# Fitting an antibody to a bacterial GIY-YIG domain protein

How does an antibody grip a surface where a charged lysine, exposed backbone, leucines and a tryptophan lie side by side? Burying the oily groups is favorable, but polar groups stripped of water need new partners. That is the problem posed by this site on a bacterial GIY-YIG domain-containing protein.

Target: MAKRNIYKYDFKLGNKILHSGITNDMERREKEHQIGWPSGHIVQVGNRTTRKAAEDWEDSKHKTITPKQK

Starting antibody Fv: VH: EVQLVQSGAEVKKPGESLKISCKGSGYTLSLGFTGWVRQMPGKGLEWMGDILPIFSRIYYSEKFKVQVTISADKSISTAYLQWSSLKASDTAMYYCARDAGPYKVGLYYWGQGTLVTVSS VL: DIVMTQTPLSLSVTPGQPASISCRSSQSLLNSDGINRLHWYLQKPGQSPQLLIYEASNRAEGVPDRFSGSGSGTDFTLKISRVEAEDVGVYYCMQSIGNTYTFGQGTKVEIK

Structure prediction before any mutation:
């Protein structure tokens, strides 16, 4: 429950963020994304954290970037 | 080869809603941003925002982020621009434009434009 | 937002003569990969904009070699070595360095 083994990341093409996500393996996740965007790269966001905190962060990234529907 | 076909011209009154579309042809899957550009009568180009449907990633120009909604339907390769309540100042030509694939970011392909006229 | 400033805003050119348009950005457009995220577009009268130069210096497919782009960082130039009648319209620069993009104000090119 208190394990801090999850990375938060942005996947970027240049400086444009294509996706924000969480993973326990940054290198594998980067290679997965690079299938679609070979020039893309992952940038770690902050320190590793608990899965719950990482999931909360990931959800907040969607709400912040995705427009609200009325 | 790659074409963007926009929905037809619209004549609306202030306060009405509107959703215009931009359909890409040639592919069923899009791995690039599709964006919207406004051109008011006699004025220059203004980038409004874009969407990357595979990741549901949407960006807005600060000017437009509370005025319009950008969305997409991946299954029909179509992006949308919509207003919940049009104003006369929304009268403009609206272009969609997209990048040229996973390596090139920018507005490489352009639609024909959709003229929106909002008047009492 | 990154401010893009074009000069001049209007240009009247004798056919066959060169033309030059400047674009200056409020922040560097040089990405960490060494690529300048600066593009040039031409909007001919009554038409949609079309891509002319991408990534500062690369001509888009079908663009004549009389068009060239140069510059890096914050200062960029579009040159037309010999203006032809079909080159009339409004030229725009645009930056795509970050998450959101911006156009310059446009430069109207006319034939004298």
């Amino acid at each position: 429950m208190a394990k801090r083994n999850i990375y938060k990341y942005d996947f970027k093409l240049g400086n444009k963020i294509l996706h924000s996500g969480i993973t326990n393996d940054m290198e594998r996740r980067e290679k997965e994304h690079q299938i679609g965007w070979p020039s893309g790269h992952i940038v770690q966001v902050g320190n590793r954290t608990t899965r719950k905190a990482a999931e909360d962060w990931e959800d907040s990234k969607h709400k912040t970037i995705t427009p609200k529907q009325k | 080869e790659v074409q963007l076909v926009q929905s037809g011209a619209e004549v609306k009154k202030p306060g009405e809603s509107l959703k215009i579309s931009c359909k890409g042809s040639g592919y069923t899957l899009s791995l690039g941003f599709t964006g919207w550009v406004r051109q008011m009568p006699g004025k220059g180009l203004e980038w409004m925002g874009d969407i990357l449907p595979i990741f549901s990633r949407i960006y807005y120009s600060e000017k437009f982020k509370v005025q319009v909604t950008i969305s997409a339907d991946k299954s029909i390769s179509t992006a949308y621009l919509q207003w919940s309540s049009l104003k006369a100042s929304d009268t403009a030509m609206y272009y969609c434009a997209r990048d040229a694939g996973p390596y090139k970011v920018g507005l490489y392909y352009w639609g024909q434009g959709t003229l929106v006229t909002v008047s009492s | 937002d990154i401010v893009m400033t074009q000069t001049p805003l209007s240009l009247s050119v004798t056919p066959g003569q060169p033309a030059s348009i400047s674009c200056r950005s409020s922040q560097s457009l040089l990405n960490s990969d060494g690529i300048n995220r600066l593009h040039w577009y031409l909007q001919k009268p009554g038409q949609s904009p079309q891509l002319l130069i991408y990534e500062a210096s690369n001509r888009a497919e079908g663009v004549p070699d009389r068009f060239s782009g140069s510059g890096s960082g914050t200062d960029f130039t579009l040159k037309i070595s010999r203006v032809e009648a079909e080159d009339v319209g409004v030229y725009y620069c645009m930056q795509s360095i970050g998450n959101t993009y911006t156009f310059g104000q446009g430069t109207k090119v006319e034939i004298k």

The prefixes H: and L: mark the antibody's heavy and light chains, each numbered sequentially; unprefixed residues, such as L18, belong to the target. All structures are predicted, and each outcome compares computed interface scores, not measurements. Every mutant is built on and judged against the working design, the best so far.

## 1. H:L52 and H:Y103

Problem: H:L52 in CDR-H2 rests against L18 and W37, while H:Y103 in CDR-H3 touches P38. What comes of L to F at position H:52 with Y to K at position H:103?

Solution: The pair is predicted to be harmful and is dropped. The mutant cannot be placed reliably on the target, and either mutation could be responsible.

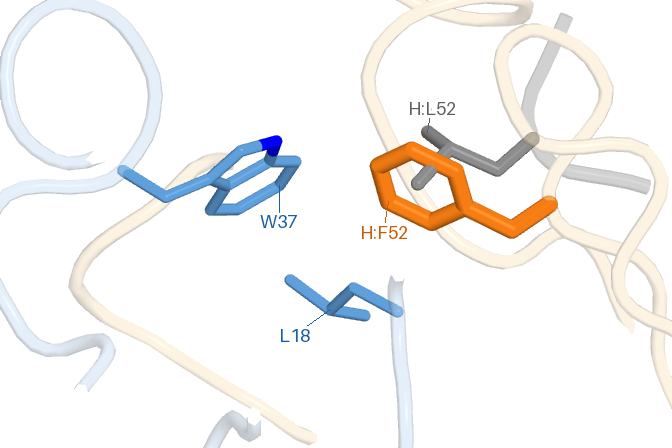
L to F at position H:52, with the old side chain gray, the new one orange, and target L18 and W37 blue. Here and below, any dashes link polar atoms that lie close in one sampled model; a bond that most other predictions lack is treated as absent in the text.

## 2. L:Y101

Problem: L:Y101 in CDR-L3 lies against K16 and hydrogen-bonds to it. How does Y to P at position L:101 fare?

Solution: The calculation disfavors it, so tyrosine stays. The binding geometry is uncertain, but proline has neither the aromatic ring nor the hydroxyl that probably suit this lysine.

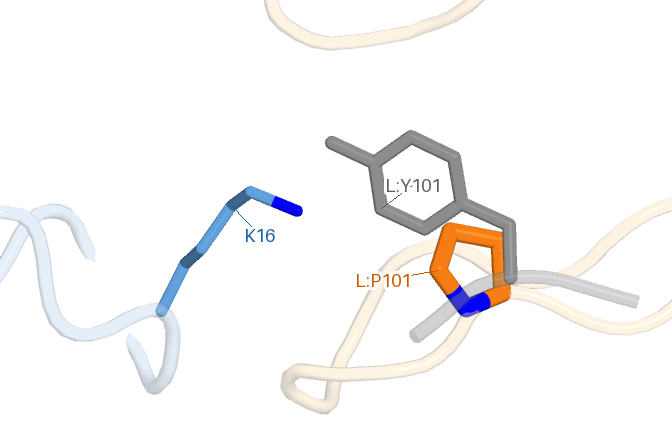
Y to P at position L:101, beside target K16.

## 3. H:R57 and L:G98

Problem: H:R57 in CDR-H2 contacts L18, H19 and I65 and hydrogen-bonds to S20; L:G98 in CDR-L3 grazes N15 and K16. What about R to E at position H:57 plus G to P at position L:98?

Solution: This mutant is inferior by the score and is set aside. No dependable complex emerges; charge reversal, a stiffened loop or both may be the cause.

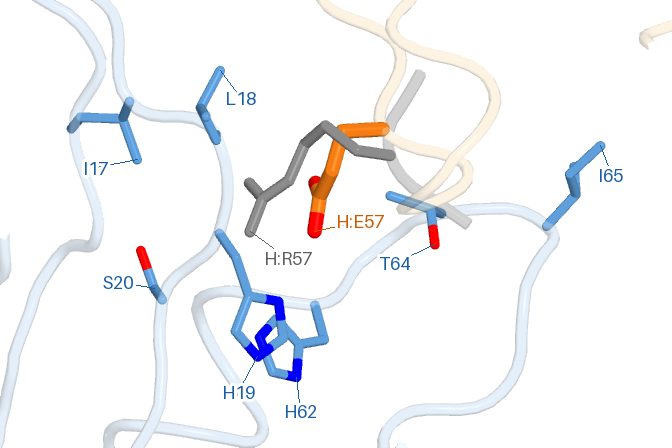
R to E at position H:57, near target L18, H19, S20 and I65.

## 4. L:N99

Problem: L:N99 in CDR-L3 touches K16, hydrogen-bonds to it through backbone, and also bonds to the backbone of I17. What does L:N99 becoming nonpolar, through N to L at position L:99, do?

Solution: It is predicted to diminish binding, and asparagine remains. The new contacts are unclear, though leucine's similarly sized side chain cannot hydrogen-bond to the target strand, a plausible cost.

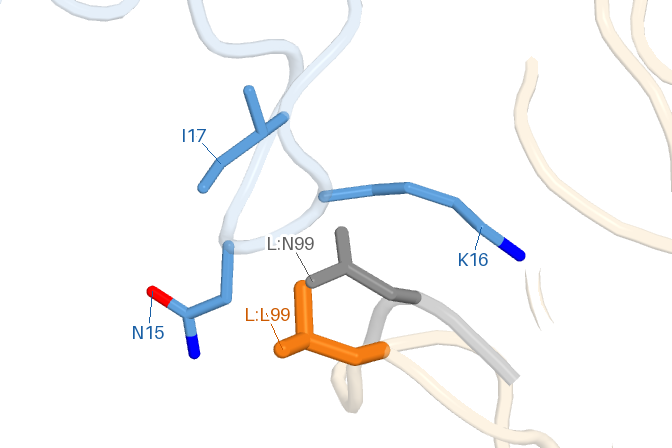
N to L at position L:99, with target N15, K16 and I17.

## 5. H:L52 and H:F55

Problem: Both CDR-H2 residues meet L18 and W37, and H:F55 also reaches H19 and H33. What follows L to D at position H:52 with F to R at position H:55?

Solution: The combination is disfavored by the calculation and discarded. Its placement is unresolved. Charges on an oily patch are probably costly, but their separate effects are unknown.

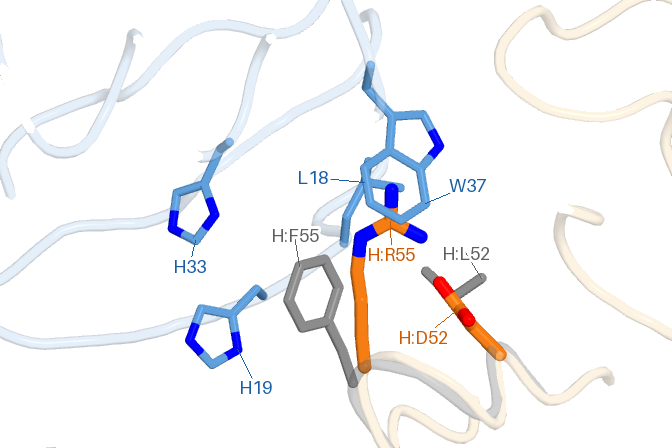
F to R at position H:55 and L to D at position H:52, overlaid on the earlier design's pose beside target L18, H19, H33 and W37.

## 6. H:R57 and L:N99

Problem: These residues hydrogen-bond to S20 and to K16 and I17, respectively. How do R to F at position H:57 and N to V at position L:99 perform?

Solution: Together they are predicted to be harmful, leaving the working design unchanged. Lost side-chain hydrogen bonding at either position could explain it, though there is no trustworthy structure to check.

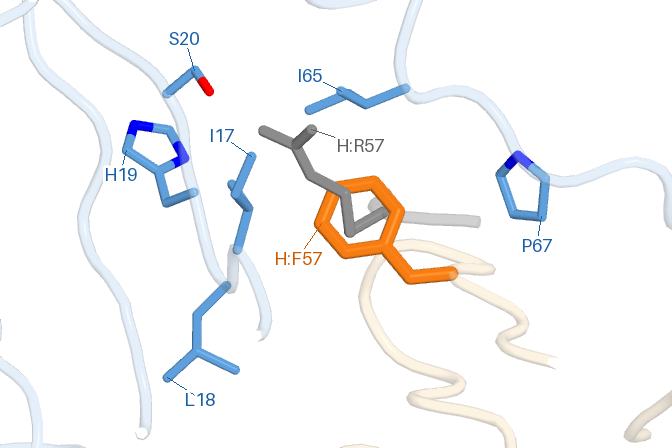
R to F at position H:57, near target L18, H19, S20 and I65.

## 7. H:L29 and H:L31

Problem: In CDR-H1, H:L29 makes no lasting target contact, while H:L31 leans on W37. What happens with L to F at both positions H:29 and H:31?

Solution: The pair is predicted to boost binding greatly and enters the working design. H:F31 covers G36 and W37 and adds a backbone hydrogen bond to W37; elsewhere, L:N31 gains a hydrogen bond to N15. The broader ring may fit the tryptophan better. H:F29 still lacks steady contact but could shape the loop, so neither mutation earns sole credit.

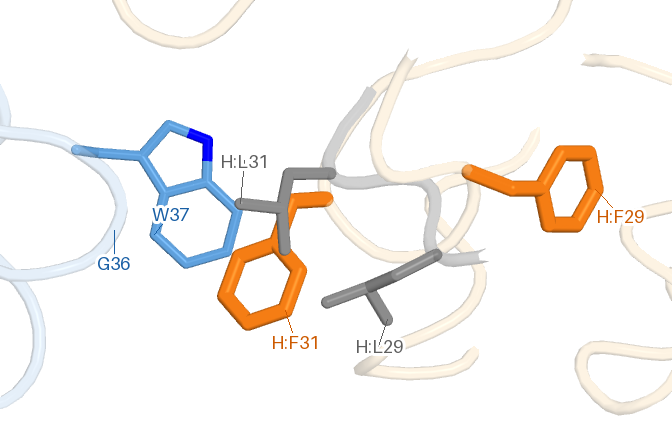
L to F at positions H:31 and H:29, with target G36 and W37.

## 8. L:N99

Problem: In the new working design, L:N99 retains its hydrogen bonds to K16 and I17. What is the effect of N to W at position L:99?

Solution: By the score it is far inferior, and it is not kept. No clear binding mode appears; the bulky indole probably cannot reproduce asparagine's bonding geometry.

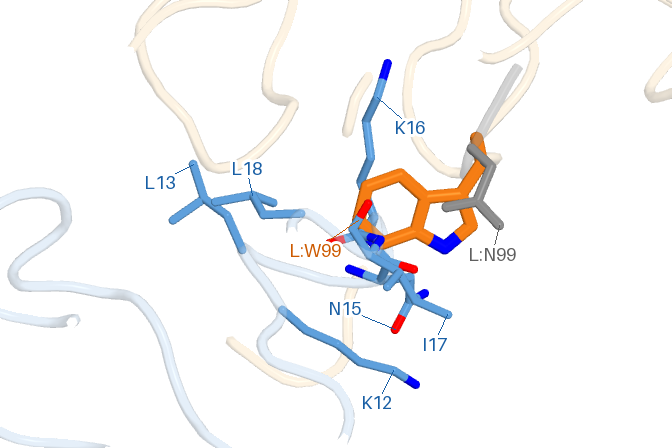
N to W at position L:99, overlaid on the earlier design's pose near target N15, K16, I17 and their neighbors.

## 9. L:N99

Problem: Serine is small and polar. How does N to S at position L:99 fare opposite K16 and I17?

Solution: The calculation strongly disfavors it, so asparagine stays. The contacts are uncertain, but polarity alone seems insufficient: the amide's reach and shape may matter.

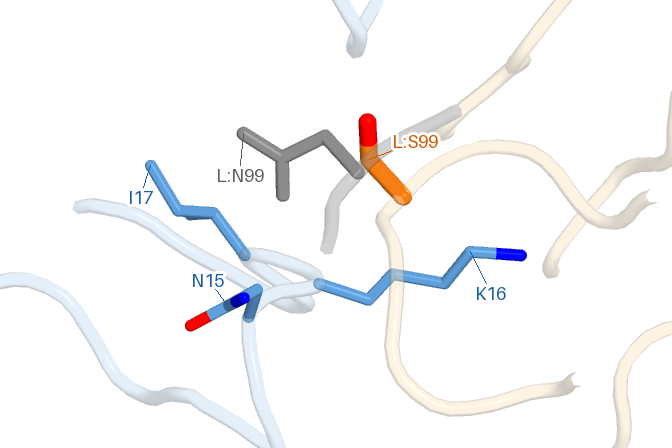
N to S at position L:99, with target N15, K16 and I17.

## 10. H:L52

Problem: H:L52 sits against L18 and W37. What does its isomer do, with L to I at position H:52?

Solution: This mutation is predicted to be very harmful and is dropped. Without a reliable complex, contacts cannot explain so large an effect. Branching nearer the backbone may spoil a close fit.

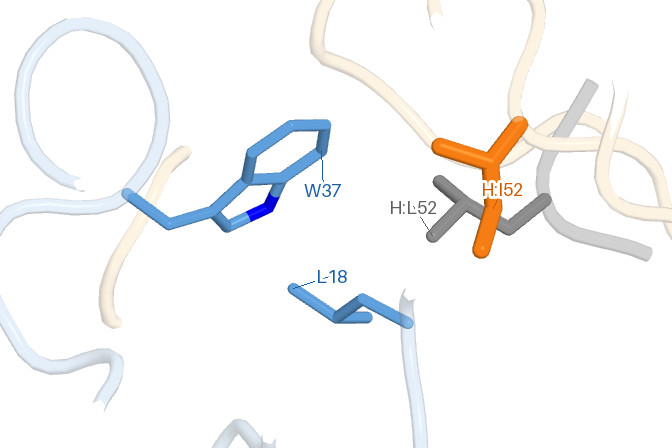
L to I at position H:52, beside target L18 and W37.

## 11. L:N31

Problem: L:N31 in CDR-L1 hydrogen-bonds to N15 in a target loop. What comes of N to I at position L:31?

Solution: The mutant is far superior by the score and becomes the working design. L:I31 nestles against G14 and N15. Nonpolar packing may be worth more here than a hydrogen bond that competes with water.

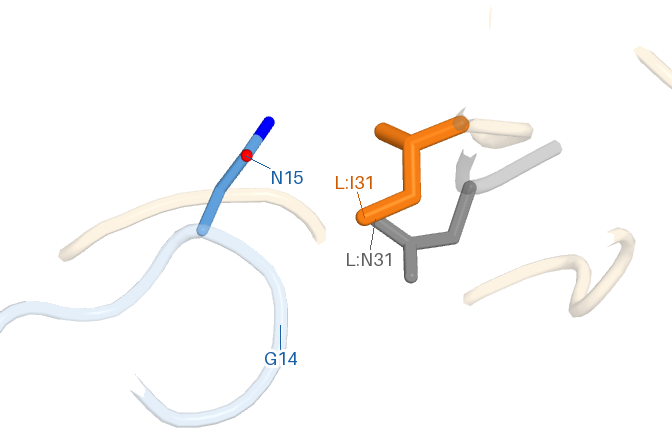
N to I at position L:31, beside target G14 and N15.

## 12. L:N99

Problem: L:N99 still bonds to K16 and I17. What about a ring bearing a hydroxyl, through N to Y at position L:99?

Solution: It is predicted to diminish binding sharply and is rejected. The arrangement is unresolved, but tyrosine's hydroxyl likely sits too far out to replace the amide.

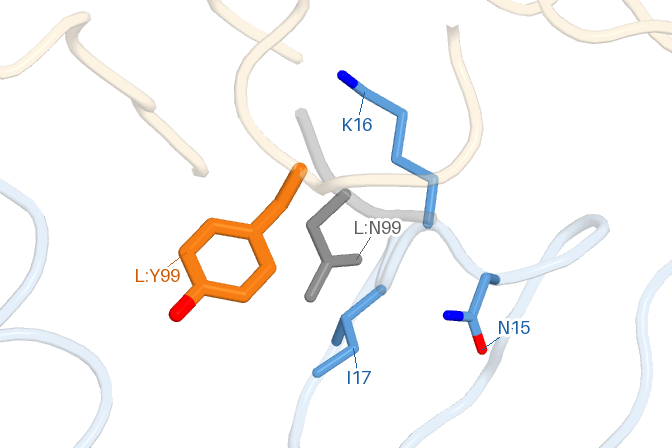
N to Y at position L:99, with target N15, K16 and I17.

## 13. H:I54

Problem: H:I54 in CDR-H2 touches W37. How does I to Y at position H:54 compare?

Solution: The mutation is predicted to be helpful and joins the working design. H:Y54 touches the same tryptophan, so no new partner explains the gain. An aromatic ring may simply complement the indole better.

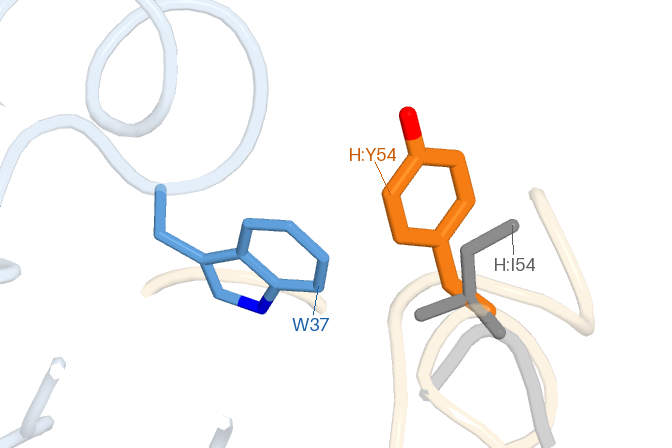
I to Y at position H:54, beside target W37.

## 14. H:D50

Problem: H:D50 in CDR-H2 forms a salt bridge with K16. What follows D to Y at position H:50?

Solution: It is heavily disfavored by the calculation, and aspartate remains. The mutant has no convincing placement, probably because the lysine loses its countercharge and faces extra bulk.

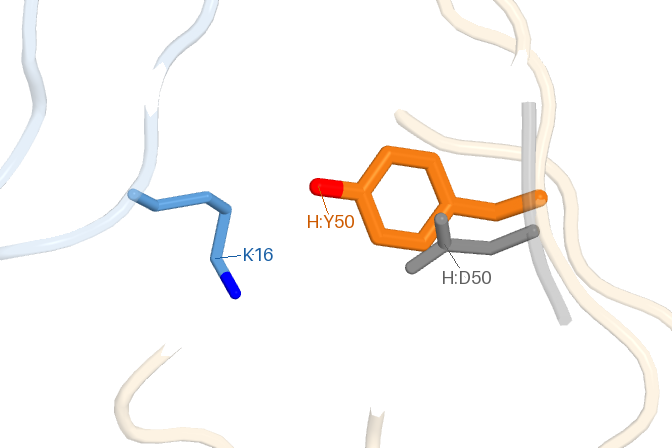
D to Y at position H:50, beside target K16.

## 15. L:G98

Problem: L:G98 only brushes N15 and K16. What does G to N at position L:98 do?

Solution: It is predicted to be harmless but no real gain, so the working design keeps glycine. L:N98 hydrogen-bonds to N15, perhaps just repaying the cost of shedding water.

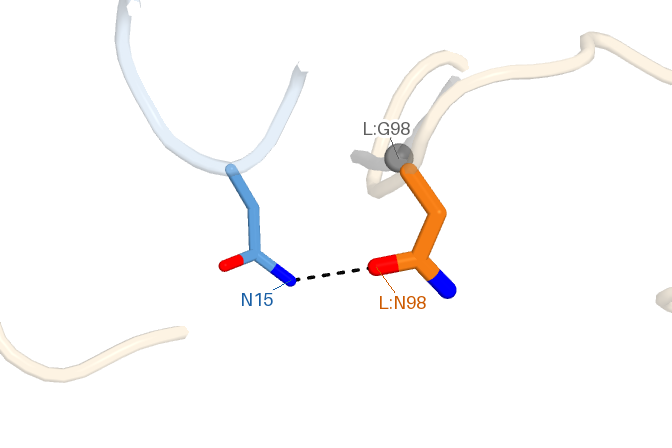
G to N at position L:98, beside target N15.

## 16. H:F33

Problem: H:F33 in CDR-H1 spans K16 and L18. How does F to L at position H:33 fare?

Solution: The mutant is inferior by the score, and phenylalanine stays. H:L33 keeps K16 but loses L18. H:Y59 loses its K16 contact and its bond to the I17 backbone. H:R57 trades its S20 bond for that backbone and nears the like-charged K16, while H:F55 picks up F11. The smaller side chain seems to unsettle its neighbors.

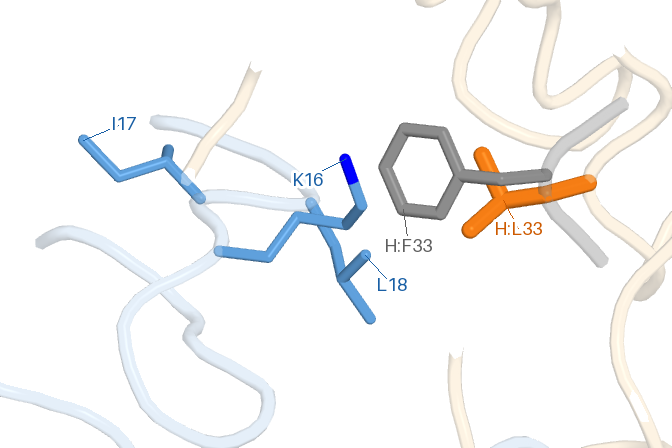
F to L at position H:33, with target K16, I17 and L18.

## What this target wants

The best design, far superior to the start by the score, carries H:F29, H:F31, H:Y54 and L:I31, and its interface is predicted with confidence.

Final sequence: VH: EVQLVQSGAEVKKPGESLKISCKGSGYTFSFGFTGWVRQMPGKGLEWMGDILPYFSRIYYSEKFKVQVTISADKSISTAYLQWSSLKASDTAMYYCARDAGPYKVGLYYWGQGTLVTVSS VL: DIVMTQTPLSLSVTPGQPASISCRSSQSLLISDGINRLHWYLQKPGQSPQLLIYEASNRAEGVPDRFSGSGSGTDFTLKISRVEAEDVGVYYCMQSIGNTYTFGQGTKVEIK

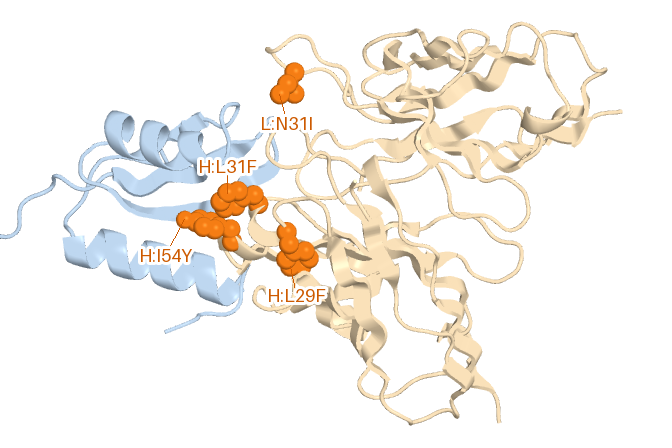
The final complex, with the target pale blue, the binder pale orange and side chains that differ from the start as orange spheres.

Around L18 and W37, the predictions favor shaped hydrophobic and aromatic packing: leucine at H:52, phenylalanine at H:33 and H:55, tyrosine at H:54, and phenylalanine at H:31, tested only alongside H:F29. Against G14 and N15, they prefer isoleucine to asparagine at L:31.

Along the target strand, they favor precise polar partners: the charge of H:D50 and the phenol of L:Y101 for K16, and L:N99 for the I17 backbone. H:Y59 and H:R57 extend this modelled network to I17 and S20, though neither is tested alone.

The predictions argue against removing the lysine's partners, replacing L:N99, shrinking H:F33 or putting charges on the oily patch. Even a conservative swap calls for care, since an isomer at H:52 is predicted to weaken binding greatly.